# Side-chain replacements in a nanobody against a Haliscomenobacter response regulator

The target is a response regulator transcription factor from Haliscomenobacter: MKILICESEEVLLAAIEFRLRKQGFAVAFCKKKASVEEHVLKEDPDLVLIDLDMGKQSGLEIVRLVQQLQGPKAKTLLLADPDEEEKIVEGFAIGINDFLSKPFKPAELILRVRRILGK

The starting binder is a nanobody, numbered sequentially along its chain: QVQLQESGGGLVQAGGSLRLTCALSERFSDSYMVGWFRQPPGKEREFVASLFLDDDSPHYTDSVKGRFTISRDNAENTLYLQMNSLKTEDTAVYYCAAINLEYLGYSEDLDYWGQGTQVTVSS

Co-folded model of the target and the binder:
């Protein structure tokens, strides 16, 4: 199972990668919106984890792009700040599988990832 | 008061080596990572390498993999960065840091930073 992490903040990215790799997931990174198409096509991930804050709040644009590229099999998990309720609602309308509100515990991330992936 | 003190910076020719040292004034819990960040001239501070304290696993940014090695001496409470095959692109101020990972996306007021040490790689 491969997870693509779309996150521009280096410490958060490293911490998420560490936790997912300890659970046996293969992990790839995308730090810029401009690179998302390349990484999705190259990696063909089973889940895309997307921070809404990535690239000046361009996370929903990334969700739409992932769904365009992967079609009905696309699985997406959003990371959001607590005050982004409207964007989270829009994300579900677009078709995201779930979200995490920052700050979150590593265990919460793992539980959502496993549920989305059926593990 | 928590203090992180870097040393070992300096001027080095491309292809050379330096070893950075960070003295930690306190021992951090397993919920921390300790590591190195750098700020190149005119750029934002960027991640270099870290150790996750729950299992000492190292993590490196891609541009330093195979050239840099992070390690620690638990008895001396000291973090190291061995930098080999240095490139002019490695020129930066290097910072030691202890970053709290109990909650991800967490406020920075539980993180600790050193003052930085200059590394200059000449061609």
């Amino acid at each position: 199972m491969k997870i693509l992490i779309c996150e521009s903040e280096e410490v958060l990215l490293a911490a998420i990668e560490f936790r997912l790799r300890k659970q046996g997931f293969a992990v790839a990174f995308c730090k810029k919106k401009a690179s998302v198409e390349e990484h999705v096509l190259k990696e063909d991930p089973d889940l895309v984890l997307i921070d809404l804050d990535m690239g000046k709040q361009s996370g929903l644009e990334i969700v739409r792009l992932v769904q365009q590229l992967q079609g009905p099999k696309a699985k997406t998990l959003l990371l959001a700040d607590p005050d982004e309720e409207e964007k989270i609602v829009e994300g579900f309308a677009i078709g995201i599988n779930d979200f995490l509100s920052k700050p979150f515990k590593p265990a919460e991330l793992i539980l959502r990832v496993r549920r989305i992936l059926g593990k | 008061q928590v203090q992180l003190q870097e040393s070992g910076g300096g001027l080095v020719q491309a292809g050379g080596s330096l070893r950075l040292t960070c003295a930690l004034s306190e021992r951090f819990s397993d919920s921390y990572m300790v590591g190195w960040f750098r700020q190149p001239p005119g750029k934002e501070r960027e991640f270099v390498a870290s150790l996750f304290l729950d299992d000492d696993s190292p993590h490196y940014t891609d541009s330093v993999k195979g050239r840099f090695t992070i390690s620690r001496d638990n008895a001396e409470n000291t973090l190291y960065l061995q930098m080999n095959s240095l490139k002019t692109e490695d020129t930066a101020v290097y910072y030691c840091a202890a970053i709290n990972l109990e909650y991800l996306g967490y406020s920075e007021d539980l993180d600790y930073w050193g003052q930085g040490t200059q590394v200059t790689v000449s061609s």

Nothing here is measured in a lab: the structures and the effect of every replacement are computed predictions.

1. The F52I, S57F, E102S variant of the binder gains predicted affinity over the starting design. In CDR2, Ile52 keeps target Phe18 but gives up target Ala14 and Ala15, while the new Phe57 ring lies against target Arg21. Position 102, in CDR3, only grazes the target before and after. Binder Asp55 trades its contact with Phe18 for a salt bridge to Arg21, and the backbones of binder Tyr60 and Leu101 gain hydrogen bonds to target Lys31 and Arg19. The credit cannot be divided here, and all three replacements carry forward as the reference, the best design so far.

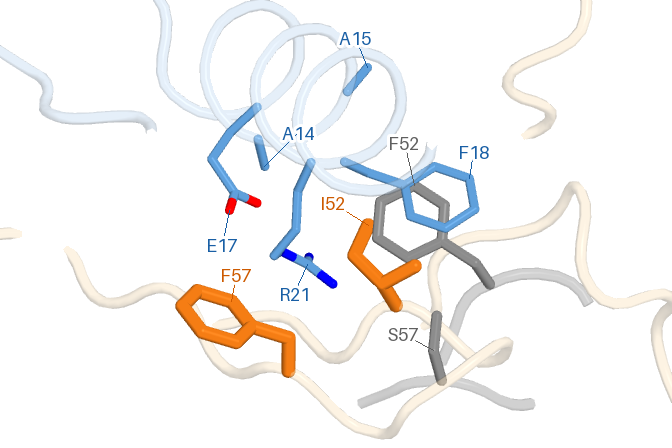
F52I and S57F beside target Ala14, Phe18 and Arg21, with old side chains in gray, new ones in orange and target residues in blue. Each close-up shows one of several predicted models, with close polar atoms joined by dashes; the discussion ignores those that don't recur across predictions.

2. Judged against the reference, Y103Q confers essentially no change in predicted binding. Binder Tyr103 rests on target Lys105, whereas glutamine only brushes that residue and its neighbours. The ring therefore seems dispensable in this background. The reference keeps tyrosine.

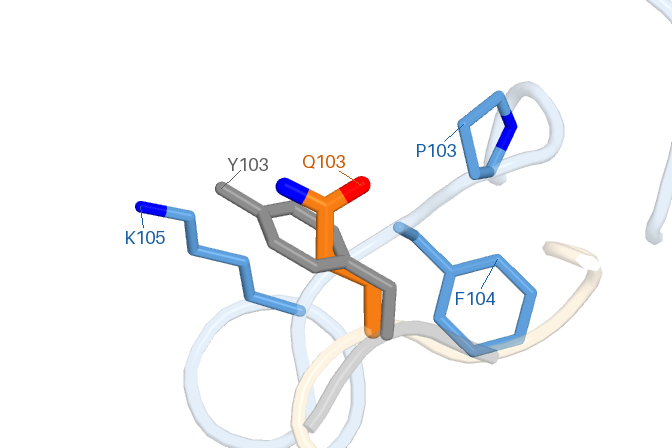
Y103Q with target Pro103, Phe104 and Lys105.

3. L104R greatly weakens modelled binding to the target. Leu104, in CDR3, sits among target Ala15, Phe104 and Pro106 and makes a main-chain hydrogen bond with Phe104. Arginine instead touches target Val11 and Ala15 and has a backbone hydrogen bond to target Arg19. The whole pose shifts, costing CDR2 several contacts, probably because this nonpolar site accommodates a charge poorly. Leucine stays.

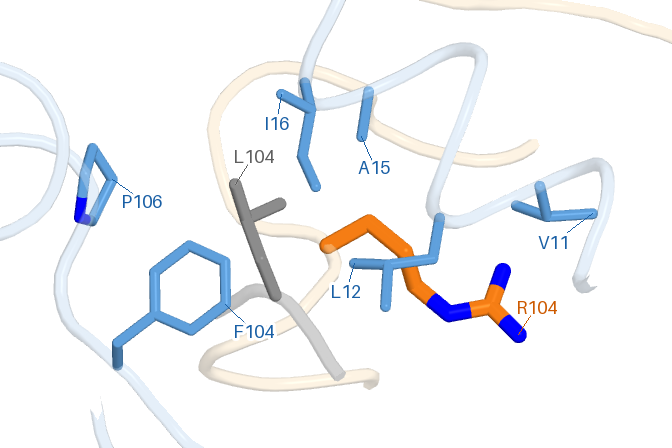
L104R among target Val11, Ala15, Phe104 and Pro106.

4. D54N, D55H and L104M together may leave the binder about as potent as the reference, by prediction. Binder Asn54 loses both target Phe18 and the salt bridge to target Lys22, and His55 exchanges the Arg21 bridge for contact with Phe18. Met104 keeps leucine's contacts and extends to target Ile16 and Arg19, while binder Asp30 picks up Lys22. Gains and losses may simply cancel, and none of the three is retained.

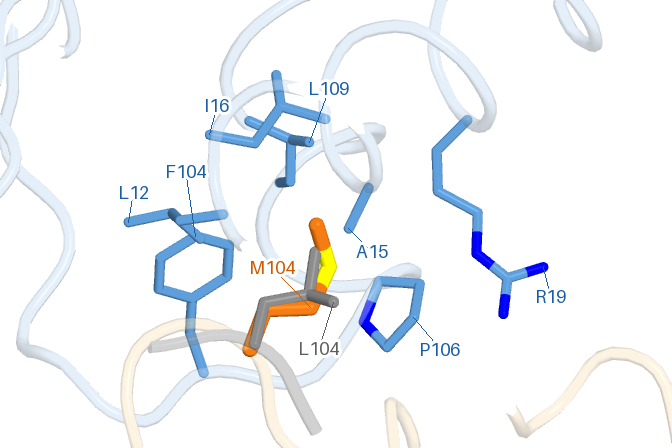
L104M with target Ala15, Ile16, Arg19, Phe104 and Pro106.

5. The F57L variant loses predicted affinity. Binder Phe57 leans on target Arg21, but leucine finds no lasting partner, and the bridge from binder Asp55 to that arginine goes too. A flat ring may help hold the long arginine side chain in position. The reference is unchanged.

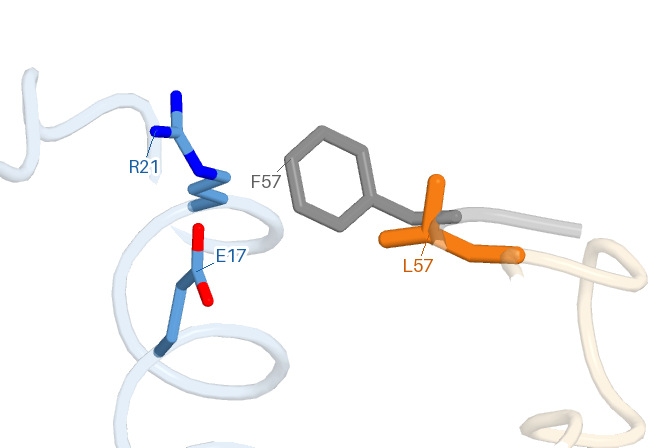
F57L near target Glu17 and Arg21.

6. Compared with the reference, G105S confers diminished binding in the model. Gly105 of CDR3 lightly touches target Leu12, Lys102 and Pro103, and serine only the last of these. Elsewhere, binder Thr61 loses its hydrogen bond to target Glu10, and binder Lys65 approaches the like-charged target Lys31. The local contacts explain little, though the loop may prefer glycine's backbone freedom. Glycine is kept.

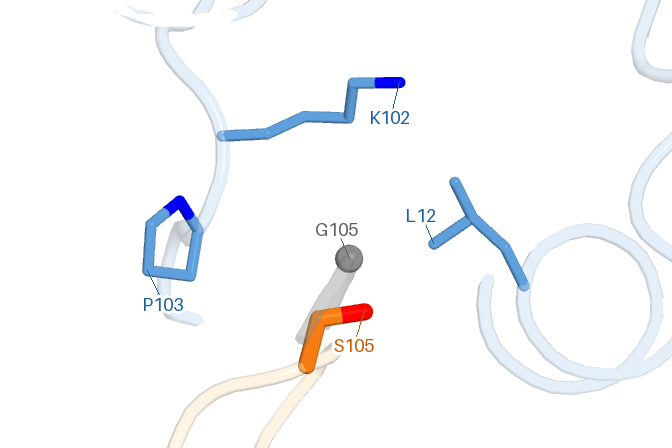
G105S alongside target Leu12, Lys102 and Pro103.

7. S50G weakens predicted binding. Ser50 of CDR2 merely skims target Ala14, and glycine has no stable contact. The larger changes lie in CDR3, where Tyr103 leaves target Lys105 and Leu104 loses its main-chain bond to target Phe104. This suggests an indirect, structural role for the serine, which remains in place.

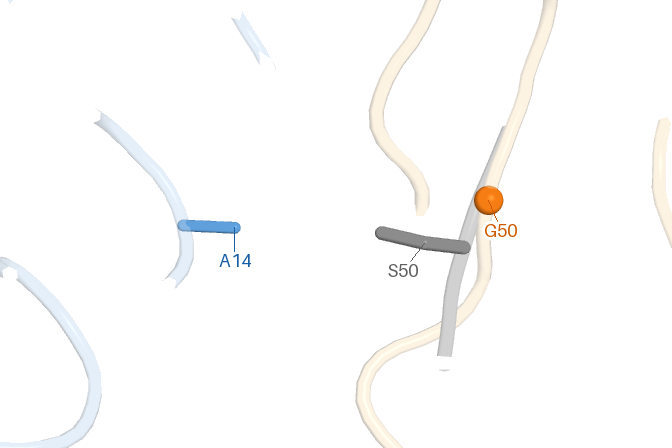
S50G opposite target Ala14.

8. I52M, F57N and L104F may render the binder less potent than the reference, as computed. Binder Met52 adds target Ala14, and the binder's new Phe104 keeps the main-chain bond while reaching target Leu12, Ile16, Arg19 and Leu109. Binder Asn57, however, gives up target Arg21. Losing the ring at 57 is a plausible cause given step 5, although the replacements are not separated here. The set is dropped.

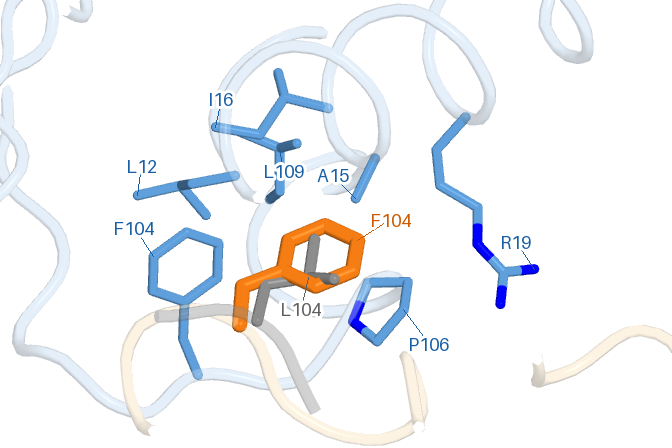
L104F surrounded by target Leu12, Ala15, Ile16, Arg19, Phe104, Pro106 and Leu109.

9. The I52L, D55S variant loses much of its predicted affinity. In the reference, binder Ile52 touches target Phe18 and binder Asp55 pairs with target Arg21. The variant cannot be placed reliably on the target, so there are no new contacts to interpret. Step 4 loses the same salt bridge without net cost, which cautions against blaming that alone. Neither replacement is kept.

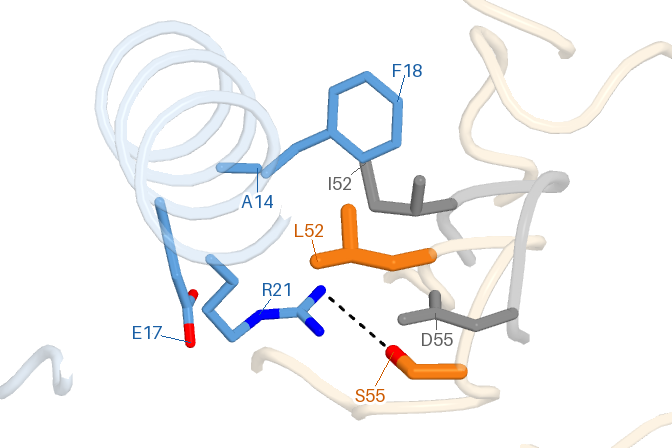
I52L and D55S with target Ala14, Glu17, Phe18 and Arg21.

10. Against the reference, I52E with L101D confers sharply diminished predicted binding. Binder Ile52 and Leu101 cover target Phe18 and Ala15, and with acids at both positions no dependable binding mode emerges. Burying carboxylates against nonpolar surface is a likely penalty, but either replacement could dominate. Both are discarded.

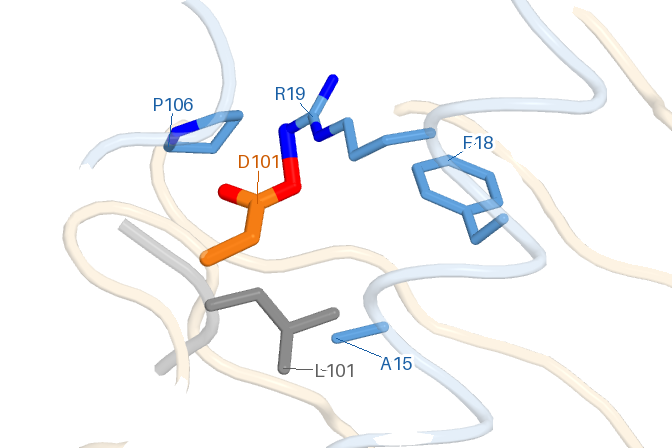
L101D near target Ala15, Phe18, Arg19 and Pro106.

11. H59I severely weakens computed binding. His59 of CDR2 lies against target Ala14 and Glu17 and hydrogen-bonds to the glutamate. With isoleucine, the binder's placement becomes uncertain. A branched aliphatic side chain offers neither a flat face nor a hydrogen-bond donor, and the site probably needs at least one. Histidine stays.

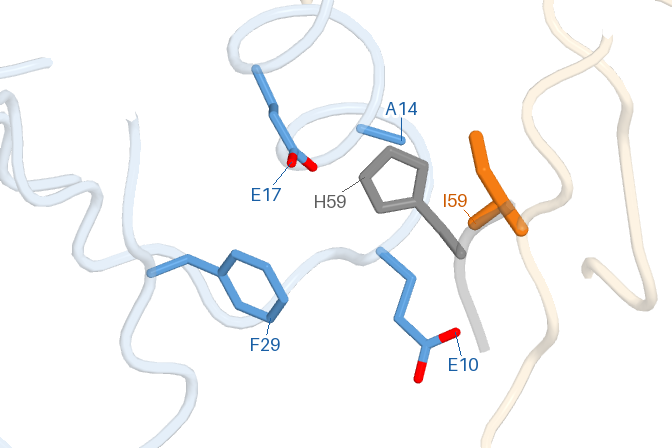
H59I beside target Glu10, Ala14, Glu17 and Phe29.

12. I52F, H59W and G105W may make the binder less potent than the reference, according to the prediction. Binder Phe52 recovers target Ala14 and Ala15. Trp59 donates a hydrogen bond to target Glu10 and spreads onto target Leu13 and Phe29, and Trp105 meets target Lys102 and Pro103. Yet binder Thr61 and Leu101 lose their hydrogen bonds, so the added bulk may displace more useful interactions. The reference stands.

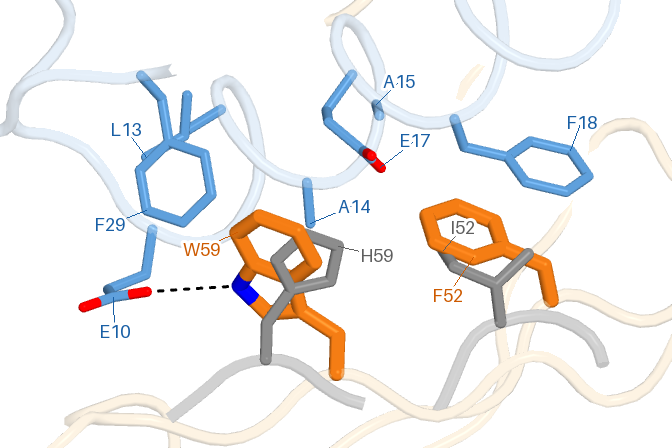
H59W and I52F with target Glu10, Leu13, Ala14, Ala15, Glu17, Phe18 and Phe29.

13. The D54E variant gains a great deal of predicted affinity. Binder Asp54 touches target Phe18 and pairs with target Lys22. Glutamate, one methylene longer, keeps Phe18 and bridges to target Arg19. Binder Asp55 and Phe57 also close onto Phe18, and binder His59 moves its hydrogen bond from target Glu17 to Glu10. The extra reach appears to seat CDR2 better, outweighing the lost bridge from Asp55 to target Arg21 and the lost bond from binder Tyr60 to target Lys31. This design becomes the reference.

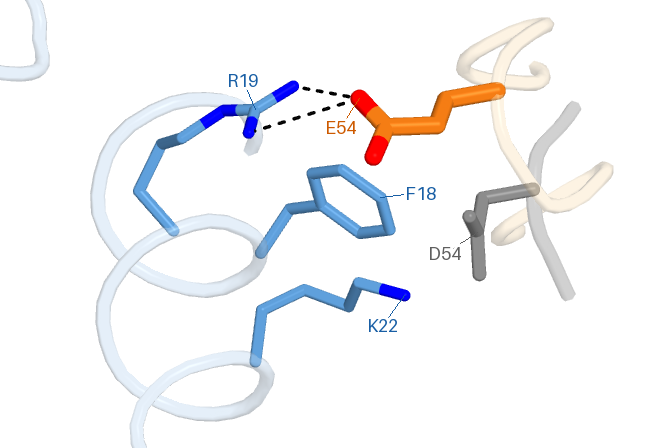
D54E with target Phe18, Arg19 and Lys22.

14. Judged against this reference, S50G with Y103N confers greatly diminished modelled binding. Binder Gly50 loses its light touch on target Ala14, and Asn103 only grazes the loop where tyrosine rests on target Pro103 and Lys105. The bridge from binder Glu54 to target Arg19 disappears, and binder Met33 and Phe47 leave target Val11. S50G is unfavorable alone in step 7 and probably contributes, while the share of Y103N is unknown. Neither carries forward.

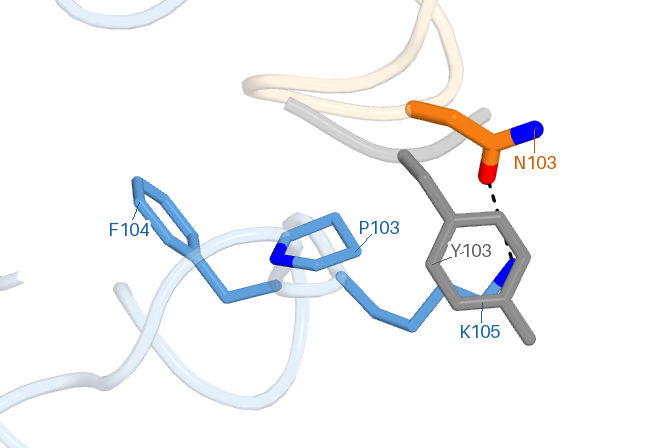
Y103N beside target Pro103, Phe104 and Lys105.

15. M33L with L110P strengthens predicted binding. Met33 of CDR1 sits against target Val11, which leucine hardly reaches, and position 110 of CDR3 has no persistent target contact as either residue. Binder Phe37 also leaves Val11, so the contacts do not explain the gain. Proline might stiffen the loop, but that is conjecture. Both replacements enter the reference.

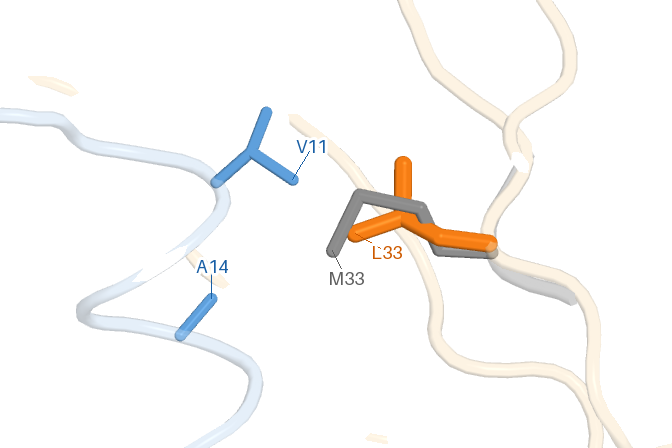
M33L near target Val11 and Ala14.

16. F57I and I99A may render the binder far less potent than the reference in the model. Binder Phe57 now spans target Glu17, Phe18 and Arg21, and Ile99 of CDR3 covers target Val11. Neither new side chain holds a contact. Two separate patches of packing are thus removed at once, which probably accounts for the loss, and the pair is not kept.

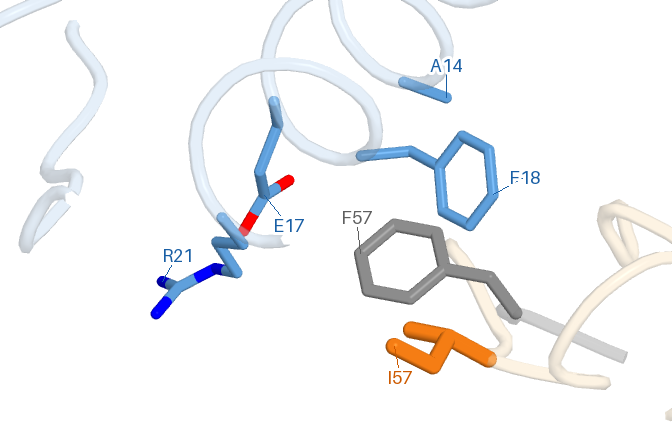
F57I with target Ala14, Glu17, Phe18 and Arg21.

17. The F57L variant of the current reference loses predicted affinity heavily. Leucine still touches target Glu17 and Phe18 but misses Arg21, and binder Asp55 loses its salt bridge to target Lys22. The penalty is larger than in step 5, perhaps because the ring now does more at the interface. Phenylalanine stays.

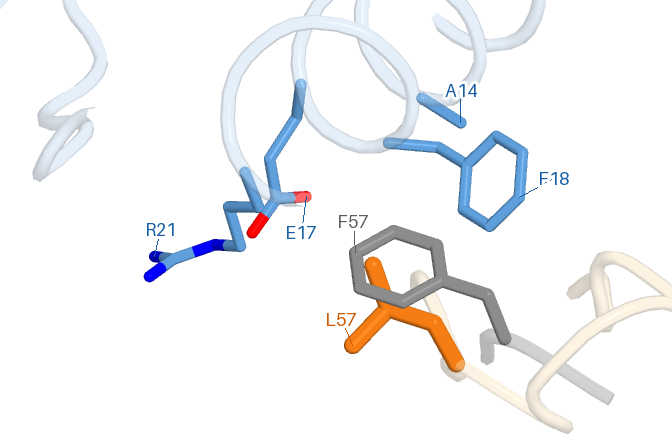
F57L alongside target Ala14, Glu17, Phe18 and Arg21.

The best design overall is that of step 15, which carries M33L, F52I, D54E, S57F, E102S and L110P. It has a confidently modelled interface and is predicted to bind far better than the starting nanobody.

Its sequence is: QVQLQESGGGLVQAGGSLRLTCALSERFSDSYLVGWFRQPPGKEREFVASLILEDDFPHYTDSVKGRFTISRDNAENTLYLQMNSLKTEDTAVYYCAAINLSYLGYSEDPDYWGQGTQVTVSS

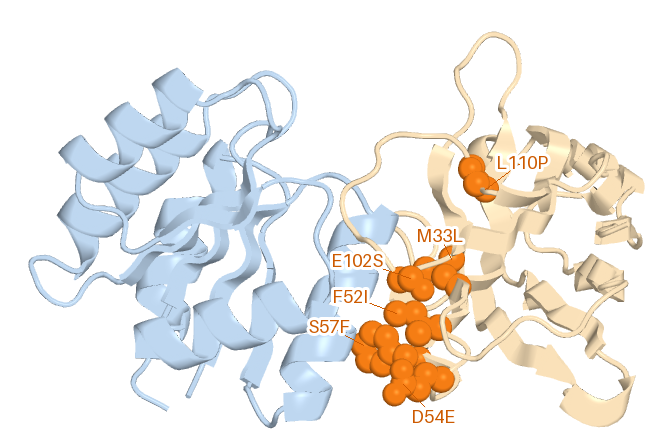
The final complex, with the target in pale blue, the binder in pale orange and side chains that differ from the start as orange spheres.

Against this target, the predictions favor a CDR2 that gathers around target Phe18 and offers acids to the basic residues nearby. On the binder, that means glutamate at 54, long enough to bridge to target Arg19 and Lys22, with Ile52 and Asp55 alongside. Position 57 is best as an aromatic ring lying across target Glu17, Phe18 and Arg21. Position 59 suits histidine, which both packs and hydrogen-bonds to target Glu10. The framework adds polar contacts, from Thr61 to target Glu10 and from Asp62 to target Lys31.

The rest of the favored interface is largely nonpolar. Binder Phe47 and Ile99 cover target Val11, and binder Leu101 covers target Ala15. Binder position 104 calls for a hydrophobic side chain such as leucine, with its main chain bonded to target Phe104. Binder Tyr103 and Tyr106 rest on the same target loop, although glutamine is tolerated at 103 in the one background tried. Leu33 and Pro110 are favored as a pair, for reasons the contacts do not show.

The predictions argue against arginine at binder position 104, acids at 52 and 101 together, I52L combined with D55S, aliphatic substitutes for the rings at 57 and 59, glycine at 50 and serine at 105. They also give no reason to add bulk for its own sake, since the combinations that put larger rings onto more of the target are still expected to bind less well.